Design review of a minibinder against a HicB family antitoxin

The target is a HicB family antitoxin from a Campylobacterales toxin-antitoxin system: METLSHKGYVGSIHYSHEDKVFWGKLELIDALVTFEANNAADLEVNFIDAVEDYLLLCAEQNVEPQKPFKGTFNVRVGSNLHKAAYISSLIEGVSMNKIVEEALFEHSVKLMNEHPEHKATLQAVIFETENGSTTAY

The starting design is a 93-residue minibinder: RRRRRRRFILALIIRRDGDEFVLVLRFARTDDDGRRRVRRGVVDFRVPKDQAPALRERLRSARSGREFDDFLREYIFKDFELDEDDYYRLLER

The site centers on a target strand, L32 to A37, which pairs with the binder's first strand through backbone hydrogen bonds. Beside it, a target helix offers nonpolar surface at A50, Y54 and L57 among the acidic D49, D53 and E60. The binder's first two helices reach target L32, and its arginines meet target D19 and D30 in nearby loops.

All structures and binding outcomes here are computed, with no experiment behind them. Each design mutates the reference, meaning the best binder so far, and is compared with it.

1. L10I changes a first-strand leucine that rests against target D53. The change is predicted to be about neutral for binding, so the starting design remains the reference. I10 gives up that contact and makes a backbone hydrogen bond with target T34, possibly an even trade.

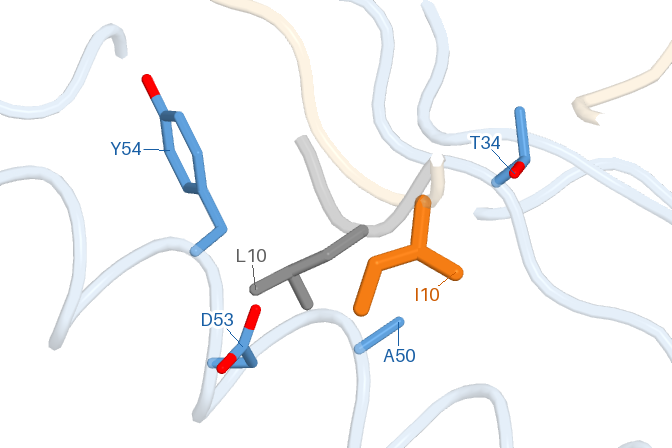
L10I beside target T34, A50, D53 and Y54, with the old side chain gray, the new one orange and target residues blue. Only one of the repeated predictions is pictured each time, with dashes for its possible hydrogen bonds; the description keeps to bonds found in a majority of the models.

2. F8D, T30R and Y75E come together. On the binder's first strand F8 lies against target E36, second-strand T30 grazes target E36 and N46, and second-helix Y75 has no lasting contact. Grafting these onto the reference greatly improves its predicted grip, and all three carry forward. None of the new side chains touches the target consistently, but binder L10 gains a backbone bond with target T34, binder A11 meets target V33, and binder R4 pairs with target D19. The strand may seat better, though no single mutation can be credited.

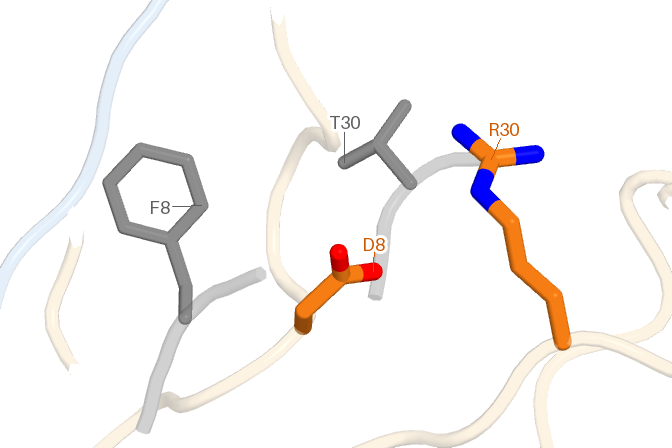
F8D and T30R, with the old binder laid onto the new pose and no target residue near enough to draw.

3. A11L and I13K alter the first strand, where A11 touches target V33 and I13 lies against target A31, Y54 and L57. Swapping them in is expected to leave a far weaker binder, and the reference stands. The complex cannot be modelled reliably. Leucine may be too large for its space, or lysine may bring a charge into a mostly nonpolar patch.

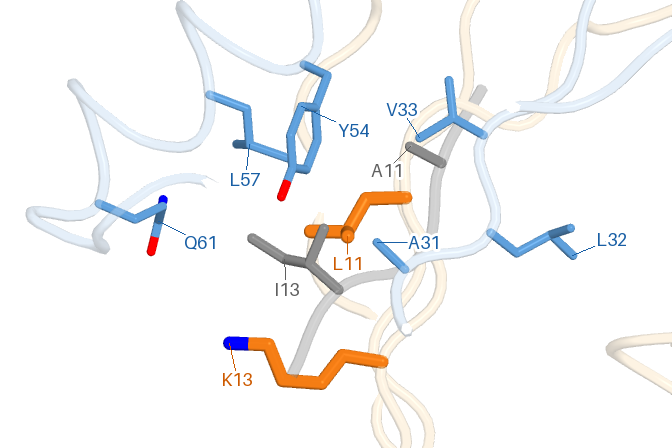
A11L and I13K with target A31, L32, V33, Y54, L57 and Q61.

4. R4M, L12F and R56E span three parts of the binder. Loop residue R4 forms salt bridges with target D19 and E36, first-strand L12 meets target L32 through both backbone and side chain, and first-helix R56 touches target D30. These mutations strongly disfavor predicted binding and are dropped. No dependable pose emerges. Lost salt bridges, crowding by phenylalanine and repulsion from target D30 are all plausible causes.

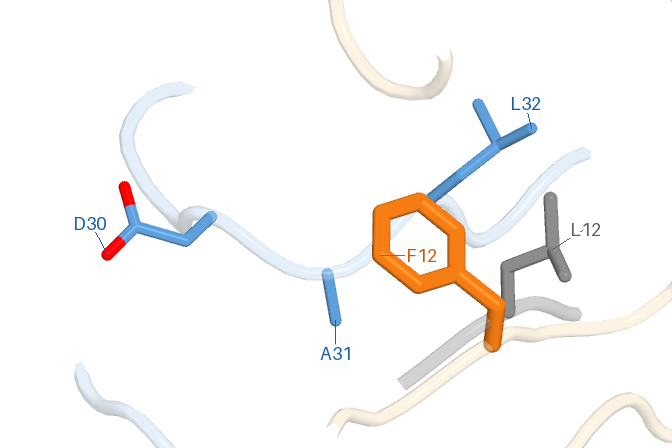
L12F with target D30, A31 and L32.

5. V42F and F71P replace a third-strand valine that brushes target L57 and Q61 and a second-helix phenylalanine that contacts target L32. The change severely hurts predicted binding, so neither is kept. The binder's placement becomes uncertain. Proline lacks the backbone NH that a helix uses and may disrupt the fold, although the bulk of binder F42 could also matter.

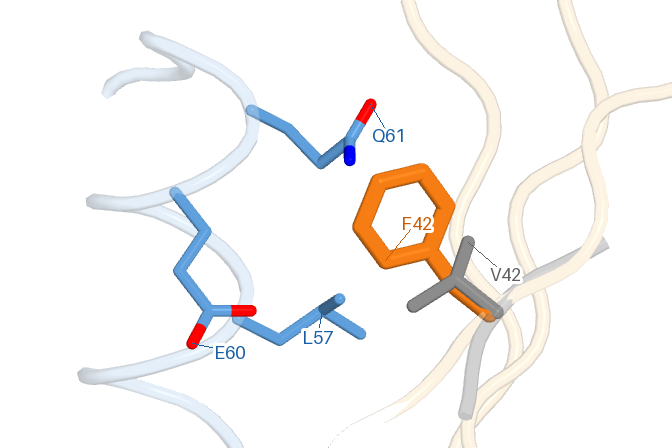
V42F with target L57, E60 and Q61.

6. A11V enlarges the first-strand alanine that touches target V33. Grafting it onto the reference improves the modelled grip, and this design becomes the reference. V11 keeps that contact and reaches target D53, Y54 and L57. The pose shifts, bringing binder D8 into backbone pairing with target E36 and binder I9 against target D49 and A50. Valine favors strands and probably fills the space between the target's strand and helix.

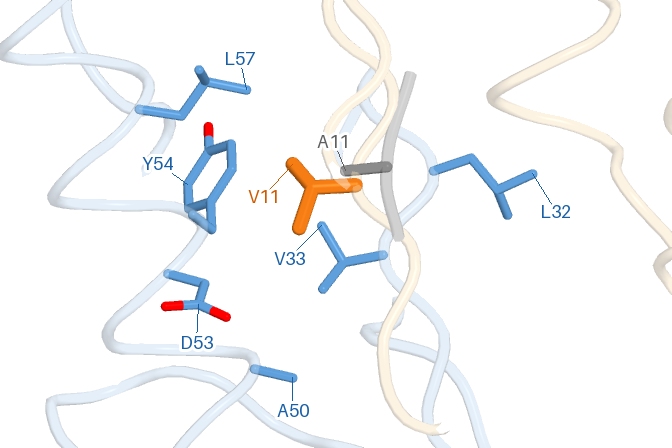
A11V with target L32, V33, A50, D53, Y54 and L57.

7. R60M replaces a first-helix arginine that forms a salt bridge with target D30. Swapping it in is predicted to leave a weaker binder, and the arginine stays. M60 touches target D30, A31 and L32 and makes a backbone hydrogen bond to target K25, while binder L59 and A62 leave target L32. Binder R56 takes over the salt bridge, apparently without making up for the losses.

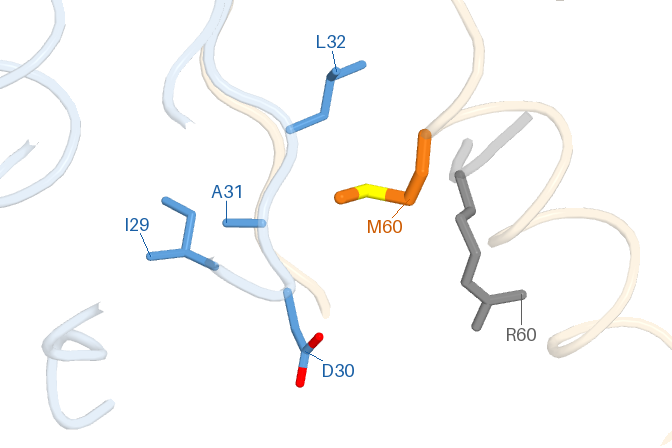
R60M with target I29, D30, A31 and L32, the old binder laid onto the new pose.

8. D33E and L59W change a loop aspartate with no regular target partner and a first-helix leucine that sits on target L32. The pair disfavors computed binding and is set aside. W59 still meets target L32 and adds a hydrogen bond to the backbone of target D30, but binder A62 and F71 lose target L32. The large ring may displace its neighbors.

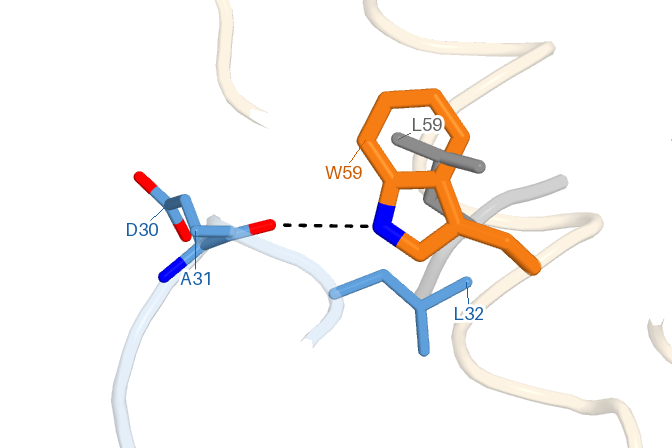
L59W with target D30, A31 and L32, the old binder laid onto the new pose.

9. V24H and L59F replace a second-strand valine against target L57 and Q61 and the same leucine on target L32. The change is predicted to hurt binding badly, leaving the reference as it is. Both new residues keep those contacts, and H24 hydrogen-bonds to target Q61. However, binder R15 loses its own bond to target Q61, and binder F71 leaves target L32. The larger rings may disturb their surroundings, though the contacts hardly explain so large a drop.

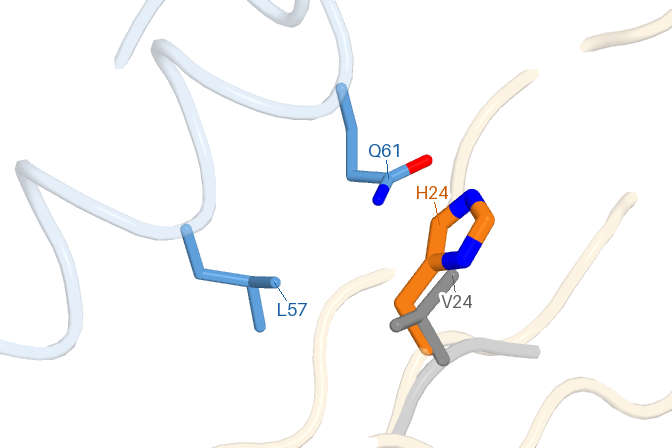
V24H with target L57 and Q61.

10. R26Y and R37K alter the binder's sheet. Second-strand R26 lies along target D53, L56 and L57 and forms a salt bridge with target E60, while third-strand R37 has no stable contact. Adding the pair tightens the predicted grip, and both join the reference. Y26 hydrogen-bonds to target D53 and rests on target L57. K37 touches target D49 and forms a salt bridge with target D53, and binder R39 picks up target E60. Together they seem to suit this helix's mix of acidic and nonpolar surface.

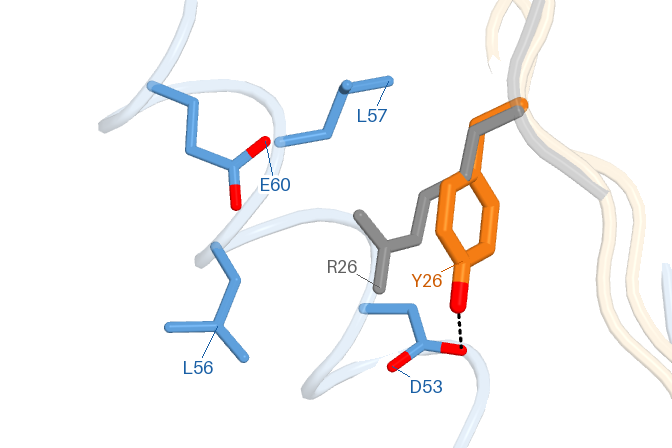
R26Y with target D53, L56, L57 and E60.

11. V24A and Y26R shorten the valine touching target L57 and Q61 and restore arginine where tyrosine meets target D53 and L57. Swapping them in is expected to give a much weaker binder, so both are discarded. A24 keeps its partners and R26 regains target E60, but R26 misses target L57 and lacks tyrosine's hydrogen bond to target D53. Thinner coverage of target L57 by both positions is a likely contributor.

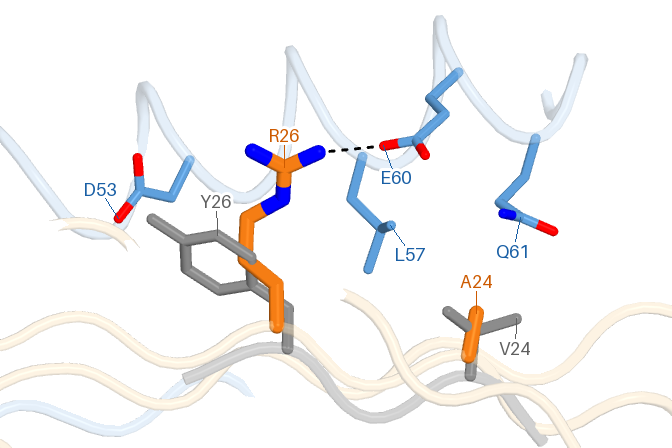
Y26R and V24A with target D53, L57, E60 and Q61.

12. D8N and A62V change the aspartate whose backbone pairs with target E36 and a loop alanine touching target L32. These mutations disfavor predicted binding and are not retained. N8 keeps the pairing and adds a hydrogen bond to the same backbone, while V62 keeps target L32 and gains a backbone bond to target K25. Elsewhere, binder L12 no longer nestles against target L32 and binder R39 loses target E60, which may outweigh the gains.

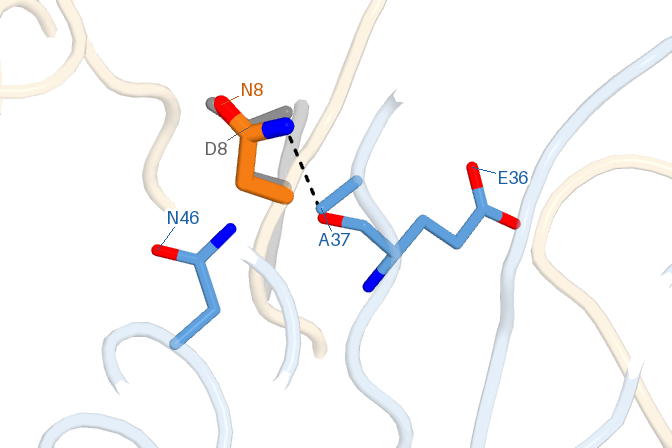
D8N with target E36, A37 and N46.

13. G65R gives a side chain to a loop glycine that only skims target W23. The change sharply hurts modelled binding, and glycine stays. R65 forms a salt bridge with target E36, but binder L12 and A62 lose their close fit with target L32, and binder F68 leaves target T34. The loop may need glycine's flexibility to position the residues around it.

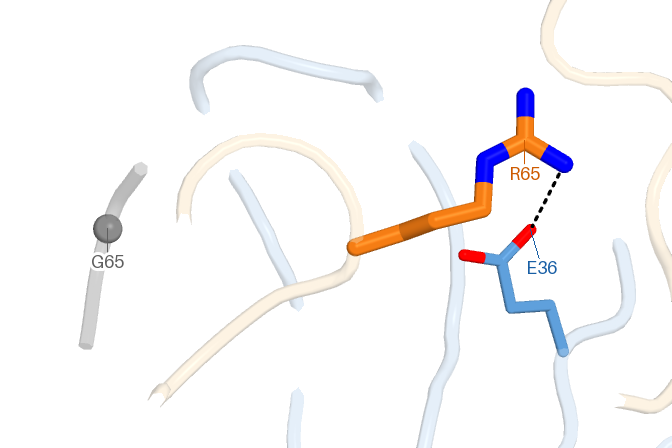
G65R with target E36, the old binder laid onto the new pose.

14. I9L, A62R and F68Y come together. First-strand I9 contacts target D49 and A50, the loop alanine contacts target L32, and second-helix F68 contacts target W23 and T34. Grafting them on loosens the predicted grip, and the reference is unchanged. L9 adds target F35, R62 keeps target L32, and Y68 leaves target W23 while hydrogen-bonding to target T34 and the backbone of target F35. Binder R39 loses target E60, which may contribute, but the responsible mutation is unclear.

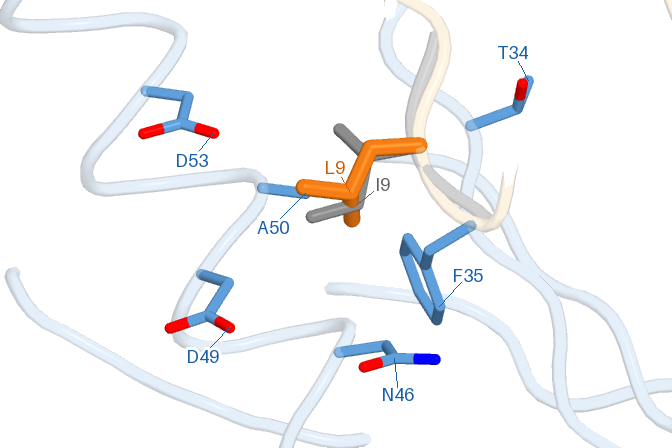
I9L with target T34, F35, N46, D49, A50 and D53.

15. D8E, L12Y and F68N alter two strand residues, paired with target E36 and L32 respectively, and the phenylalanine against target W23 and T34. The set strongly disfavors computed binding and is dropped. Y12 keeps its pairing and adds a hydrogen bond to the backbone of target D30, but E8 loses its pairing and N68 makes no lasting contact. A frayed strand end and the missing aromatic ring could both be costly.

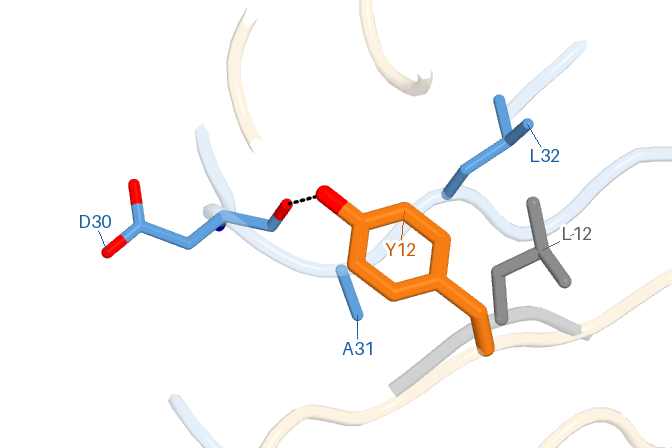
L12Y with target D30, A31 and L32.

16. I9Y replaces the isoleucine against target D49 and A50. Swapping it in is predicted to leave a far weaker binder, so isoleucine remains. Y9 keeps both contacts, reaches target F35 and hydrogen-bonds to target D53. These gains do not explain the result. The ring may strain the fit between the target's strand and helix.

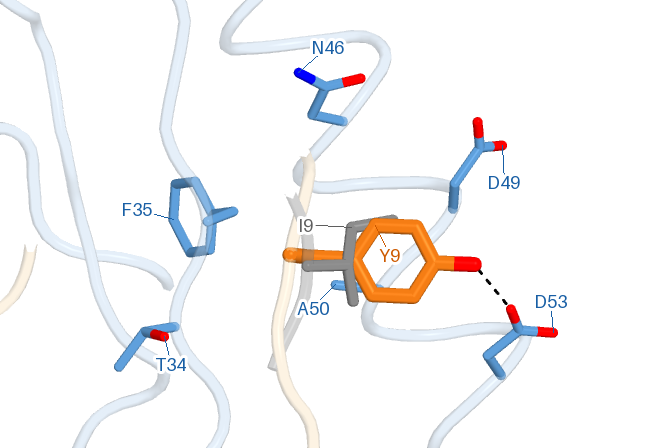
I9Y with target T34, F35, N46, D49, A50 and D53.

The best overall is design 10, which carries F8D, A11V, R26Y, T30R, R37K and Y75E. Its interface is confidently modelled, and its predicted binding is far better than that of the start.

Final sequence: RRRRRRRDILVLIIRRDGDEFVLVLYFARRDDDGRRKVRRGVVDFRVPKDQAPALRERLRSARSGREFDDFLREEIFKDFELDEDDYYRLLER

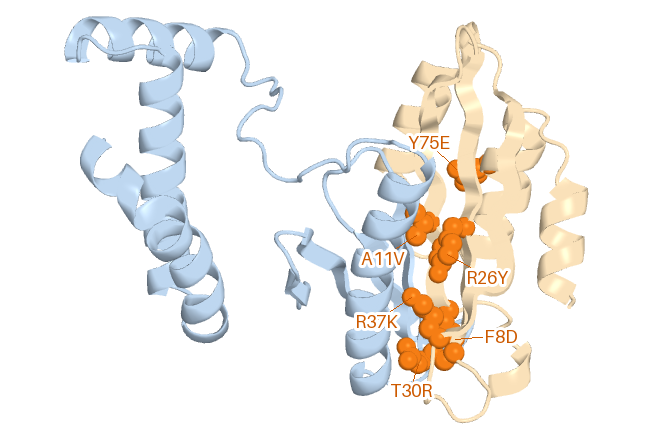
The final complex, with the target pale blue, the binder pale orange and side chains that differ from the start as orange spheres.

The predictions favor a binder strand whose positions 8, 10 and 12 pair with the backbone of target E36, T34 and L32. Between them, branched nonpolar side chains at binder I9, V11 and I13 face the target helix. Valine at 11 is the only gain traced to a single mutation, and position 10 accepts leucine or isoleucine in the starting design.

Along the target helix, the favored arrangement covers target L57 with binder V24 and Y26, and sets binder R30, K37 and R39 opposite target D49, D53 and E60. Support for these comes from combined mutations. Across the strand, nonpolar binder L12, L59, A62 and F71 surround target L32, binder R60 pairs with target D30, and the ring of binder F68 lies against target W23 and T34.

The predictions argue against tyrosine at binder position 9, methionine at 60 and arginine in place of G65. Less directly, they discourage aromatic rings at binder 12 and 59, a charge at 13, and proline in the second helix. An added hydrogen bond or salt bridge often accompanies weaker predicted binding, particularly when contacts around target L32 are lost.